Q: The target is UPF0235 protein LEP1GSC192_0262, a bacterial protein. Its sequence is: MPGRSAVKIQIRVKPNSKKPSVTKGEDGVWVIAVKEPAIEGKANDAVVRAVAEEFGLAPSKVKILKGEKSKLKLLEVYD
The binder is a nanobody, and residues in both chains are numbered sequentially. The starting design is: QVQLQESGGGLVQAGGSLRLSCAASGNVRGTRRIGWYRQAPGKEREFVAAIIRLGVTNYADSVKGRFTISRDNAKNTVYLQMNSLKPEDTAVYYCASGAEMYWGQGTQVTVSS

Structure prediction before any mutation:
């Protein structure tokens, strides 16, 4: 994998979803639906895993930079 | 399991262009990230470019501005548009799944001066 470049993505989280999904909205913001509730970081952990899977990377390569307690988040991916 | 088949290689003069294709089939999760790699004689295989299902791209510094990776999710096919080719780009080009678990057989690109 190339260098230490990081990619930043903006996402909107839908917790408590019956059908998990990762899509891209019309404004370029990712919409990530997870089964987990927005409690004790469970939804955040699921979001990190979902983003990592889209990039084919380990979860440790994905960090939440902003919006840890918000449905609108900025993530950094070390690809 | 994922199967990958490259096409579009050939002989081209320096400054020319080629478009490579990577047709993928099999497990959908294994095709979310597809990358292009290349190996010149006597050198190690090196990363060229990658694209994920949602369209985020990444490029090696040596090809930025000259190569463009794209994908057609309906056809499950990834493309590498190579412009302003240099003799240094001569190599066998391979596509691979995101975890580098599956590789195509490769397609030869030869850039003559």
């Amino acid at each position: 994998m190339p260098g230490r470049s990081a990619v930043k993505i903006q996402i909107r989280v839908k917790p408590n979803s019956k059908k998990p999904s990762v899509t891209k909205g019309e404004d370029g913001v990712w919409v990530i639906a997870v089964k987990e509730p927005a409690i004790e970081g469970k939804a955040n952990d699921a979001v990190v895993r979902a983003v990592a899977e889209e990039f084919g990377l380990a979860p440790s390569k994905v960090k939440i930079l902003k919006g840890e307690k918000s449905k609108l988040k900025l993530l950094e991916v070390y690809d | 399991q994922v199967q990958l088949q490259e096409s579009g290689g050939g002989l081209v003069q320096a400054g020319g262009s080629l478009r490579l294709s990577c047709a993928a089939s099999g497990n959908v999760r294994g095709t979310r990230r597809i990358g292009w790699y290349r190996q010149a004689p006597g050198k190690e295989r090196e990363f060229v470019a990658a694209i994920i299902r949602l369209g985020v791209t990444n490029y090696a510094d040596s090809v930025k501005g000259r190569f463009t990776i794209s994908r057609d999710n309906a056809k499950n096919t990834v493309y590498l548009q190579m412009n302003s080719l240099k003799p240094e780009d001569t190599a066998v080009y391979y596509c691979a799944s995101g975890a580098e678990m599956y590789w195509g057989q490769g397609t030869q690109v030869t850039v003559s001066s």
The structures and the effects on binding discussed here are all computed predictions; no experiment has tested them. First mutation: R53T, in CDR2. How does it change binding to the target?

A: It is predicted to weaken binding, so the starting design remains the working design. Binder R53 makes a salt bridge with target E54, and its side chain hydrogen-bonds to the backbone of target V22. T53 keeps no steady contact with the target. Nearby, L54 now packs against target E54 and N58 against target V7, but these gains don't appear to compensate. The likely reason is that threonine is short and uncharged, so it cannot replace arginine's charge pairing.

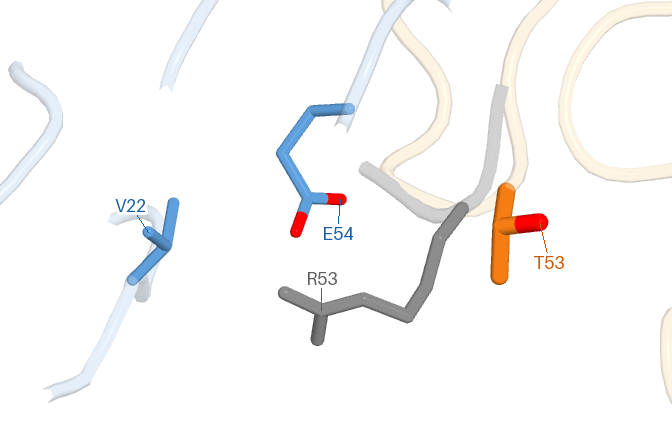
Close-up of R53T, with the old side chain gray, the new one orange, and target V22 and E54 blue. The close-ups each come from a single predicted structure, whose polar contacts are dashed; the text counts only contacts that most of the models share.

Q: Next, a triple CDR2 mutant on the working design: R53N/L54N/V56Y. Does it leave binding unchanged?

A: No, predicted binding drops sharply, and the mutant is set aside. In the working design, R53 holds target E54 and the V22 backbone. L54 packs on target W30 and hydrogen-bonds through its own backbone to target K24, while V56 packs on target V7 and F55. For the mutant, the model cannot settle on a reliable placement, so there are no new contacts to interpret. Asparagine's polarity probably suits the greasy contact with W30 poorly, but with three mutations made together, the share of each is unknown.

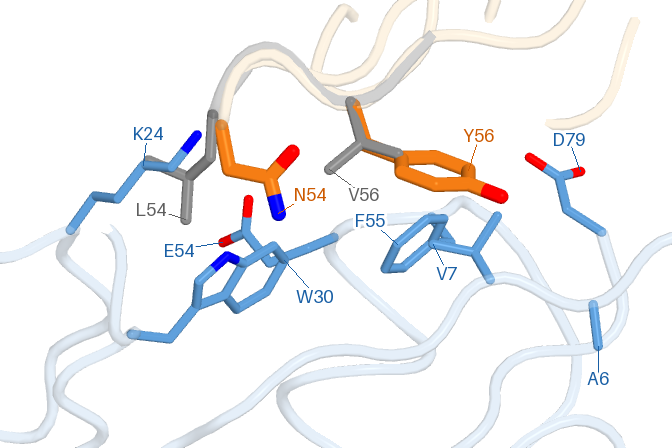
Close-up of L54N and V56Y, with the mutant laid onto the earlier design's pose and target A6, V7, K24, W30, E54, F55 and D79 shown.

Q: Now CDR1, with R33K. Summarise the consequence for binding.

A: Improved binding, according to the prediction, so K33 joins the working design. R33 forms a salt bridge with target D79, packs on target F55, and hydrogen-bonds to the F55 backbone. K33 makes the same three interactions. Both side chains are long and positively charged, which plausibly explains why the contacts survive. It doesn't explain the gain, and nothing else in the contacts does either.

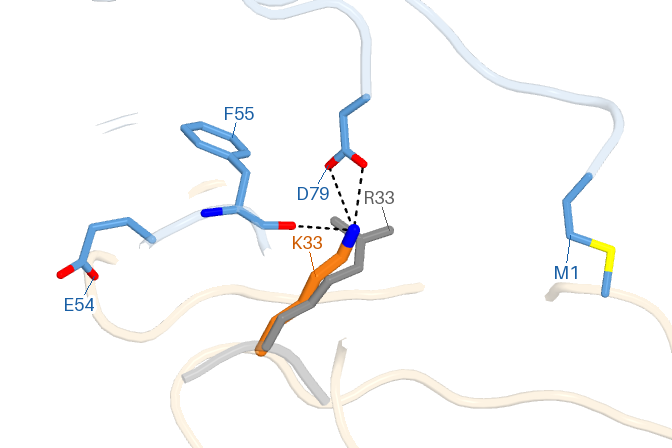
Close-up of R33K with target M1, E54, F55 and D79.

Q: With K33 in place, take N58R, at the end of CDR2. How does it change binding, in brief?

A: It is expected to leave binding about as it was, and N58 stays. N58 hydrogen-bonds to target S5. R58 gives that up for a salt bridge with target D79, the same acid that K33 uses. L54 also gains packing on target V22, but K33 loses its hydrogen bond to the F55 backbone. The new charge pair may simply be offset by what is lost around it.

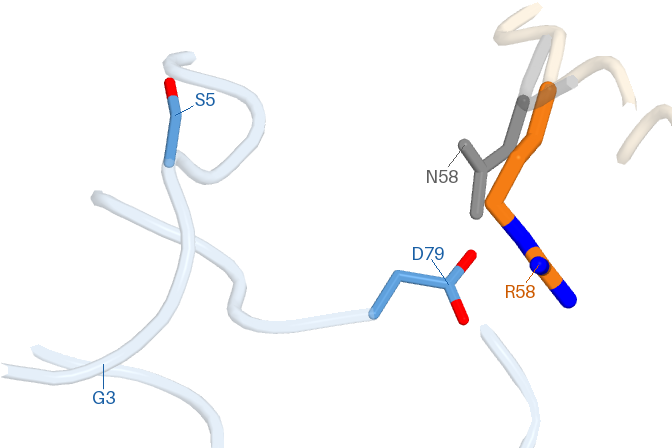
Close-up of N58R with target G3, S5 and D79.

Q: The next mutant combines R29Y/R32Y in CDR1 with N58D in CDR2. Is binding unchanged?

A: No, a large loss is predicted, and the working design stands. R29 and R32 both form salt bridges with target E53; R32 also pairs with target E54 and packs on both glutamates. N58 contributes its hydrogen bond to target S5. The model gives no dependable placement for the mutant, so its contacts can't be read. Tyrosine carries no positive charge to answer the two acids, which may well matter, though the three mutations cannot be separated here.

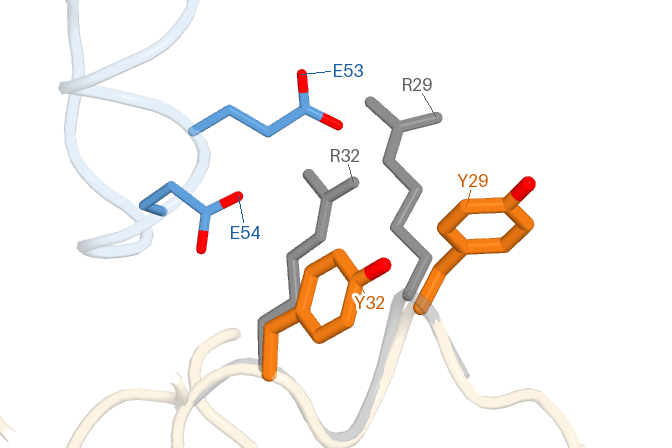
Close-up of R32Y and R29Y, with the mutant laid onto the earlier design's pose and target E53 and E54 shown.

Q: Another triple mutant: I52L/N58D in CDR2 and E100Y in CDR3. What is the binding consequence, in summary?

A: Much reduced binding, by the model's estimate, so none of the three is kept. I52 packs on target W30 and F55, whereas L52 keeps only F55. D58 exchanges the hydrogen bond to S5 for a salt bridge with target R4. E100 has only a marginal contact with target M1, and Y100 has no steady one. L54 also loses its packing on target K24. Less contact with W30 may contribute, but the size of the drop isn't clearly explained, nor can it be pinned on one mutation.

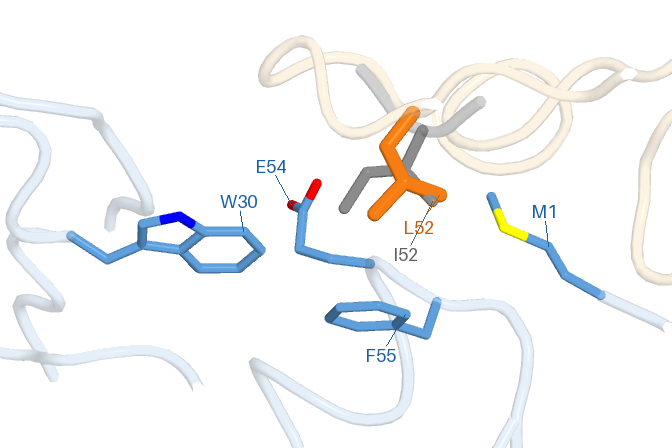
Close-up of I52L with target M1, W30, E54 and F55.

Q: Consider K33F in CDR1 together with I52A/L54F in CDR2. What happens to binding?

A: It is predicted to weaken, and the working design is unchanged. The mutant sits differently on the target. F33 packs on target T23, W30, E54 and F55, but the salt bridge with D79 and the hydrogen bond to the F55 backbone are gone. A52 makes only slight contact with target V22 and E54, in place of I52's packing on W30 and F55. F54 has no steady contact, whereas L54 packs on K24 and W30 and hydrogen-bonds to K24. An uncharged phenylalanine cannot pair with D79, a plausible part of the loss, but the mutations act together.

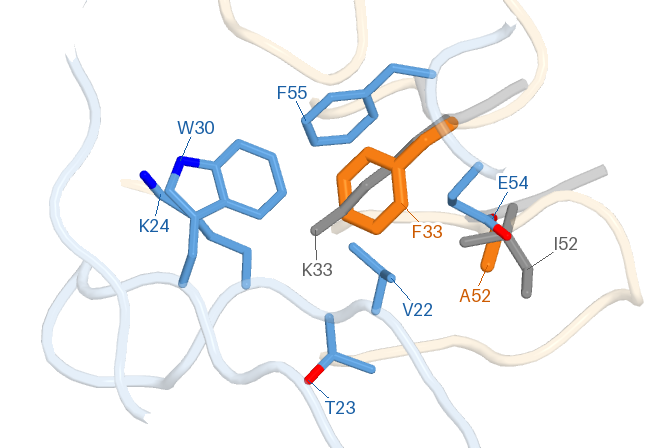
Close-up of K33F and I52A, with the old binder laid onto the new pose and target V22, T23, K24, W30, E54 and F55 shown.

Q: What about N58D alone? Does binding stay the same?

A: Yes, roughly the same in the prediction, and N58 is retained. D58 loses the hydrogen bond to target S5 and lies near target D79, another negative charge. K33 also loses its hydrogen bond to the F55 backbone. Some repulsion would be expected, yet no clear cost appears, and the contacts don't say why. Since D58 alone is tolerated, the heavy losses of the two triple mutants containing it probably depend on their other mutations, or on the combination.

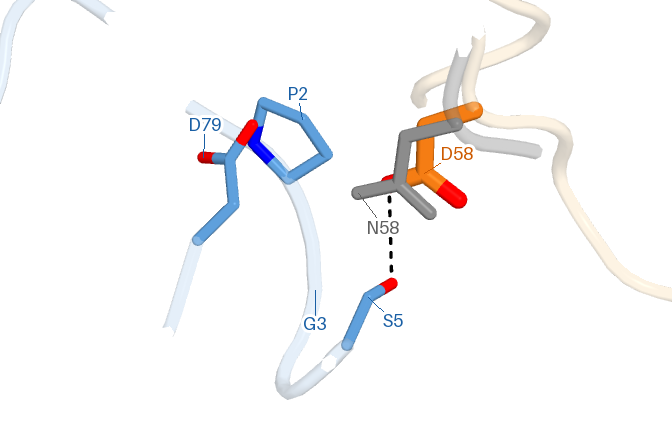
Close-up of N58D with target P2, G3, S5 and D79.

Q: At the same position, N58K. Summarise its effect on binding.

A: Stronger binding is predicted, and K58 enters the working design. In place of N58's hydrogen bond to target S5, K58 packs on target D79 and hydrogen-bonds to its backbone. A long, positively charged side chain plausibly suits the acidic D79. Charge alone is not a full account, though, because R58 reaches D79 too without a clear gain.

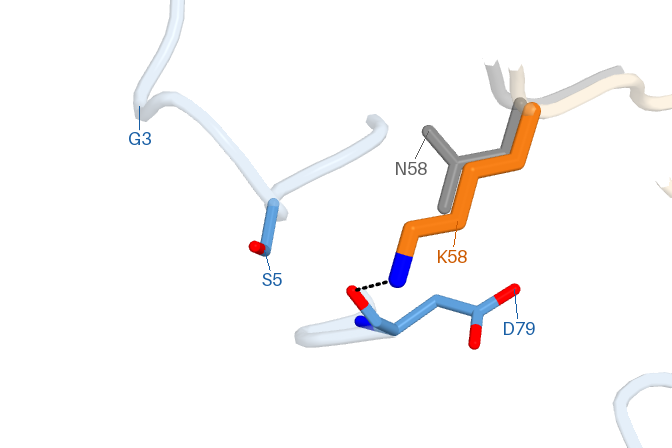
Close-up of N58K with target G3, S5 and D79.

Q: With K33 and K58 both present, take R53E in CDR2. How does it alter binding?

A: It is predicted to damage binding badly, so R53 stays. R53 pairs with target E54 and hydrogen-bonds to the V22 backbone. With E53, the model finds no trustworthy placement. The charge reversal is the likely problem: a negative side chain would tend to repel E54 where a positive one attracts it.

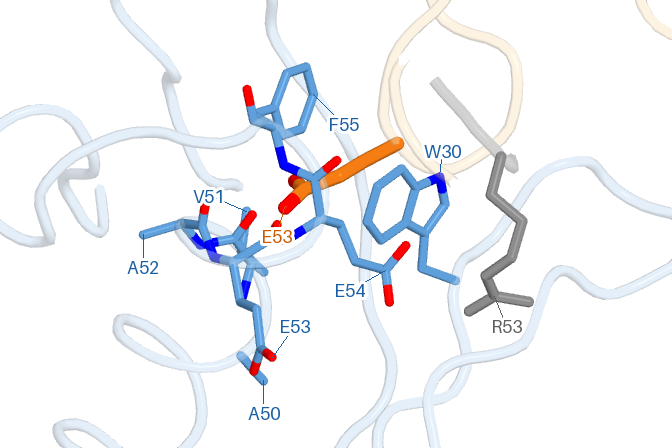
Close-up of R53E, with the mutant laid onto the earlier design's pose and target W30, A50, V51, A52, E53, E54 and F55 shown.

Q: Does V56I, also in CDR2, leave binding unchanged?

A: Yes, essentially unchanged as modelled, and V56 remains. V56 packs on target V7 and F55; I56 keeps both and adds target W30. Isoleucine is only slightly larger and just as greasy, which probably explains why it is accepted. The extra packing brings no clear benefit.

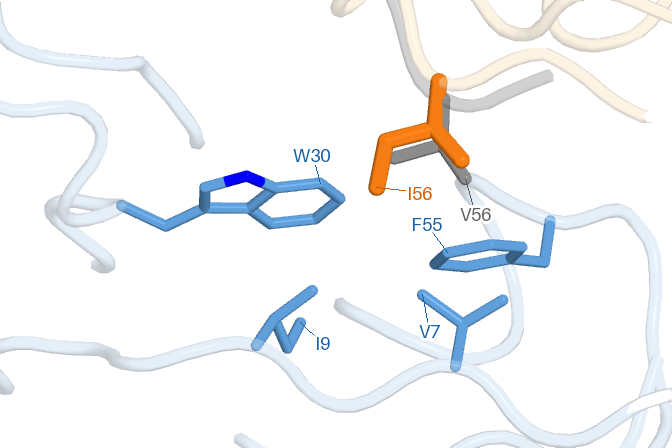
Close-up of V56I with target V7, I9, W30 and F55.

Q: Back to position 53, now with R53I. What is the consequence for binding, in short?

A: Far weaker binding, on prediction, and R53 is kept. The salt bridge with target E54 and the hydrogen bond to the V22 backbone are what R53 provides. The mutant has no placement the model trusts. Isoleucine is greasy and uncharged, so it can offer neither interaction through its side chain, which is probably why it fails.

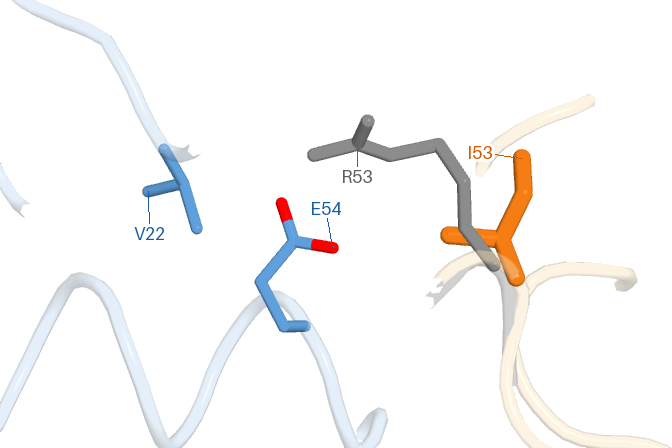
Close-up of R53I with target V22 and E54.

Q: A CDR1 triple comes next: G30D/R32K/K33R. How does it affect binding?

A: It is predicted to improve binding, and all three mutations are carried forward. K32 keeps R32's packing and salt bridges with target E53 and E54. R33 keeps the salt bridge with target D79 and the hydrogen bond to the F55 backbone, and now packs on target F55 and G56. D30, like G30, touches nothing steadily. Elsewhere, R29 gains packing on E53 and K58 gains a salt bridge with D79. The fuller contacts may explain the gain, but no single mutation can be credited. Because R33 returns in a better design, the earlier gain from R33K doesn't establish a general preference for lysine.

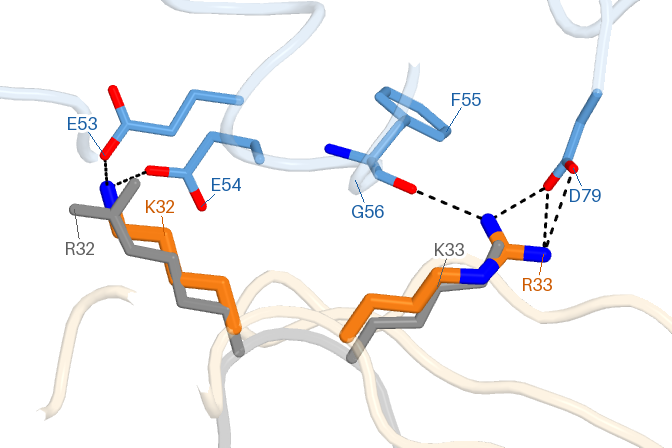
Close-up of R32K and K33R with target E53, E54, F55, G56 and D79.

Q: On that new working design, does L54F in CDR2 keep binding the same?

A: No, the model expects weaker binding, and L54 stays. F54 retains the backbone hydrogen bond to target K24 and packs on target V22, T23, K24, W30 and E54, where L54 packs on W30 alone. Meanwhile I52 loses its packing on E54. More contact goes with a worse prediction here, and the contacts don't resolve that; the bulkier ring may fit less comfortably.

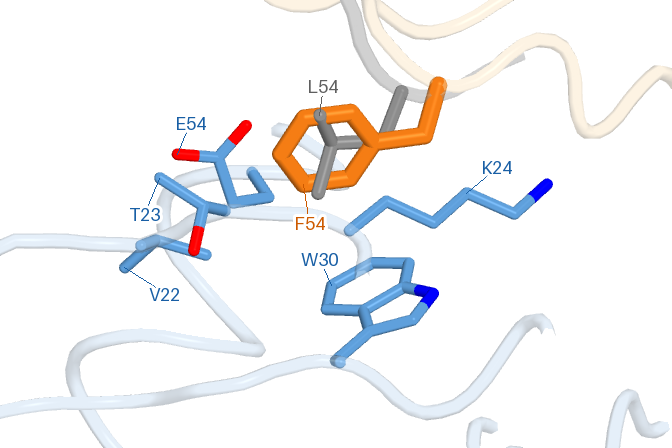
Close-up of L54F with target V22, T23, K24, W30 and E54.

Q: Now R29T/R33F in CDR1 with V56E in CDR2. Summarise the binding consequence.

A: Severely reduced binding is predicted, and the working design holds. T29 loses R29's packing and salt bridge with target E53. F33 packs on target M1, F55 and G56 but gives up D79 and the F55 backbone. E56 forms a salt bridge with target K24, hydrogen-bonds to W30, and packs on W30 and F55. The binder shifts, L54 gains packing on T23, and K58 loses every contact with D79. Removing two positive charges that face acids probably hurts, though the separate contributions are unknown.

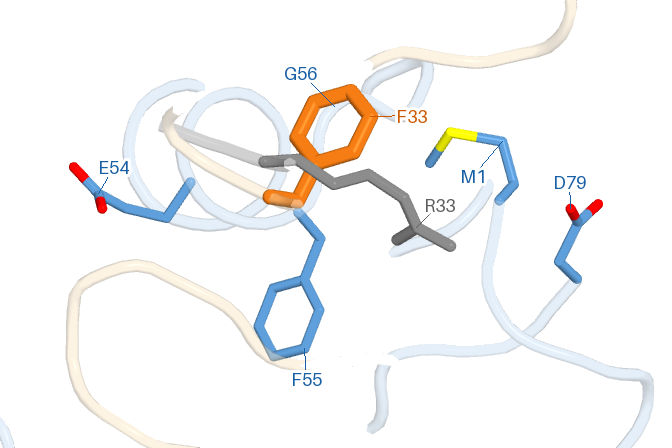
Close-up of R33F with target M1, E54, F55, G56 and D79.

Q: And R29K on its own, in CDR1: how does it change binding?

A: Hardly at all, by prediction, so R29 is kept. R29 packs on target E53 and forms a salt bridge with it. K29 still packs there, but the salt bridge is no longer seen. Keeping a positive charge near E53 may be enough to hold binding level.

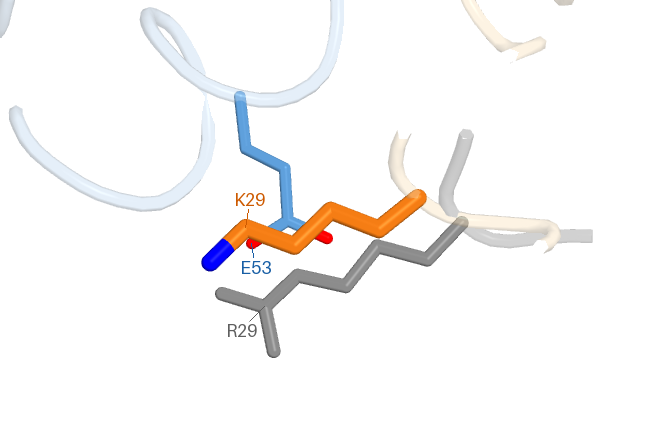
Close-up of R29K with target E53.

Q: Which design is best overall, then?

A: The working design that carries D30, K32, R33 and K58, predicted to bind far better than the start. Relative to the start it differs by G30D, R32K and N58K, since position 33 has returned to arginine. Its sequence is: QVQLQESGGGLVQAGGSLRLSCAASGNVRDTKRIGWYRQAPGKEREFVAAIIRLGVTKYADSVKGRFTISRDNAKNTVYLQMNSLKPEDTAVYYCASGAEMYWGQGTQVTVSS

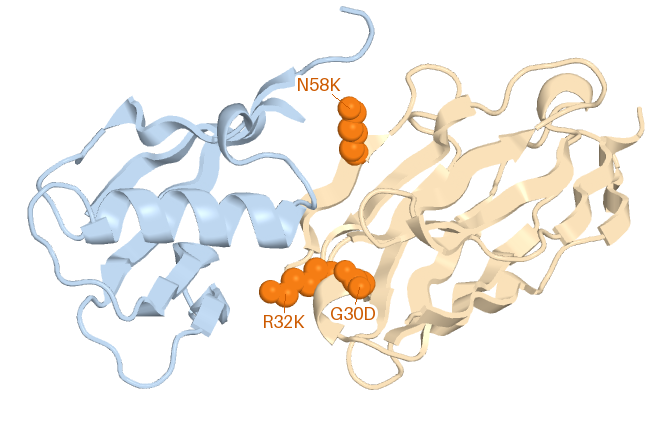
The whole final complex, with the target pale blue, the binder pale orange, and the side chains that differ from the start as orange spheres.

Q: What does this target want from a binder?

A: The predictions favor positive side chains facing its acids. Position 53 is the clearest case: arginine pairs with target E54, and threonine, glutamate and isoleucine each do worse alone. Position 33 favors arginine or lysine, which reach D79 and the F55 backbone; phenylalanine appears only in losing combinations. Positions 29 and 32 face E53, with 32 also reaching E54. Lysine is tolerated at 29 and belongs to an improved combination at 32, while uncharged replacements at either appear only in combinations that lose heavily.

At 58, lysine is favored beside D79; asparagine, arginine and aspartate rank about level with one another. Between the charged contacts, a greasy patch around W30, F55 and V7 suits I52, L54 and V56. Leucine is preferred to phenylalanine at 54, and valine and isoleucine serve equally at 56. The case against changing I52, or against polar or charged residues at 54 and 56, is weaker, because those come only from combined mutants.

What to avoid is losing the positive charge at 53 above all, probably also at 33, 29 and 32, and assuming that more contact means better binding: L54F packs more widely and is still predicted to be worse.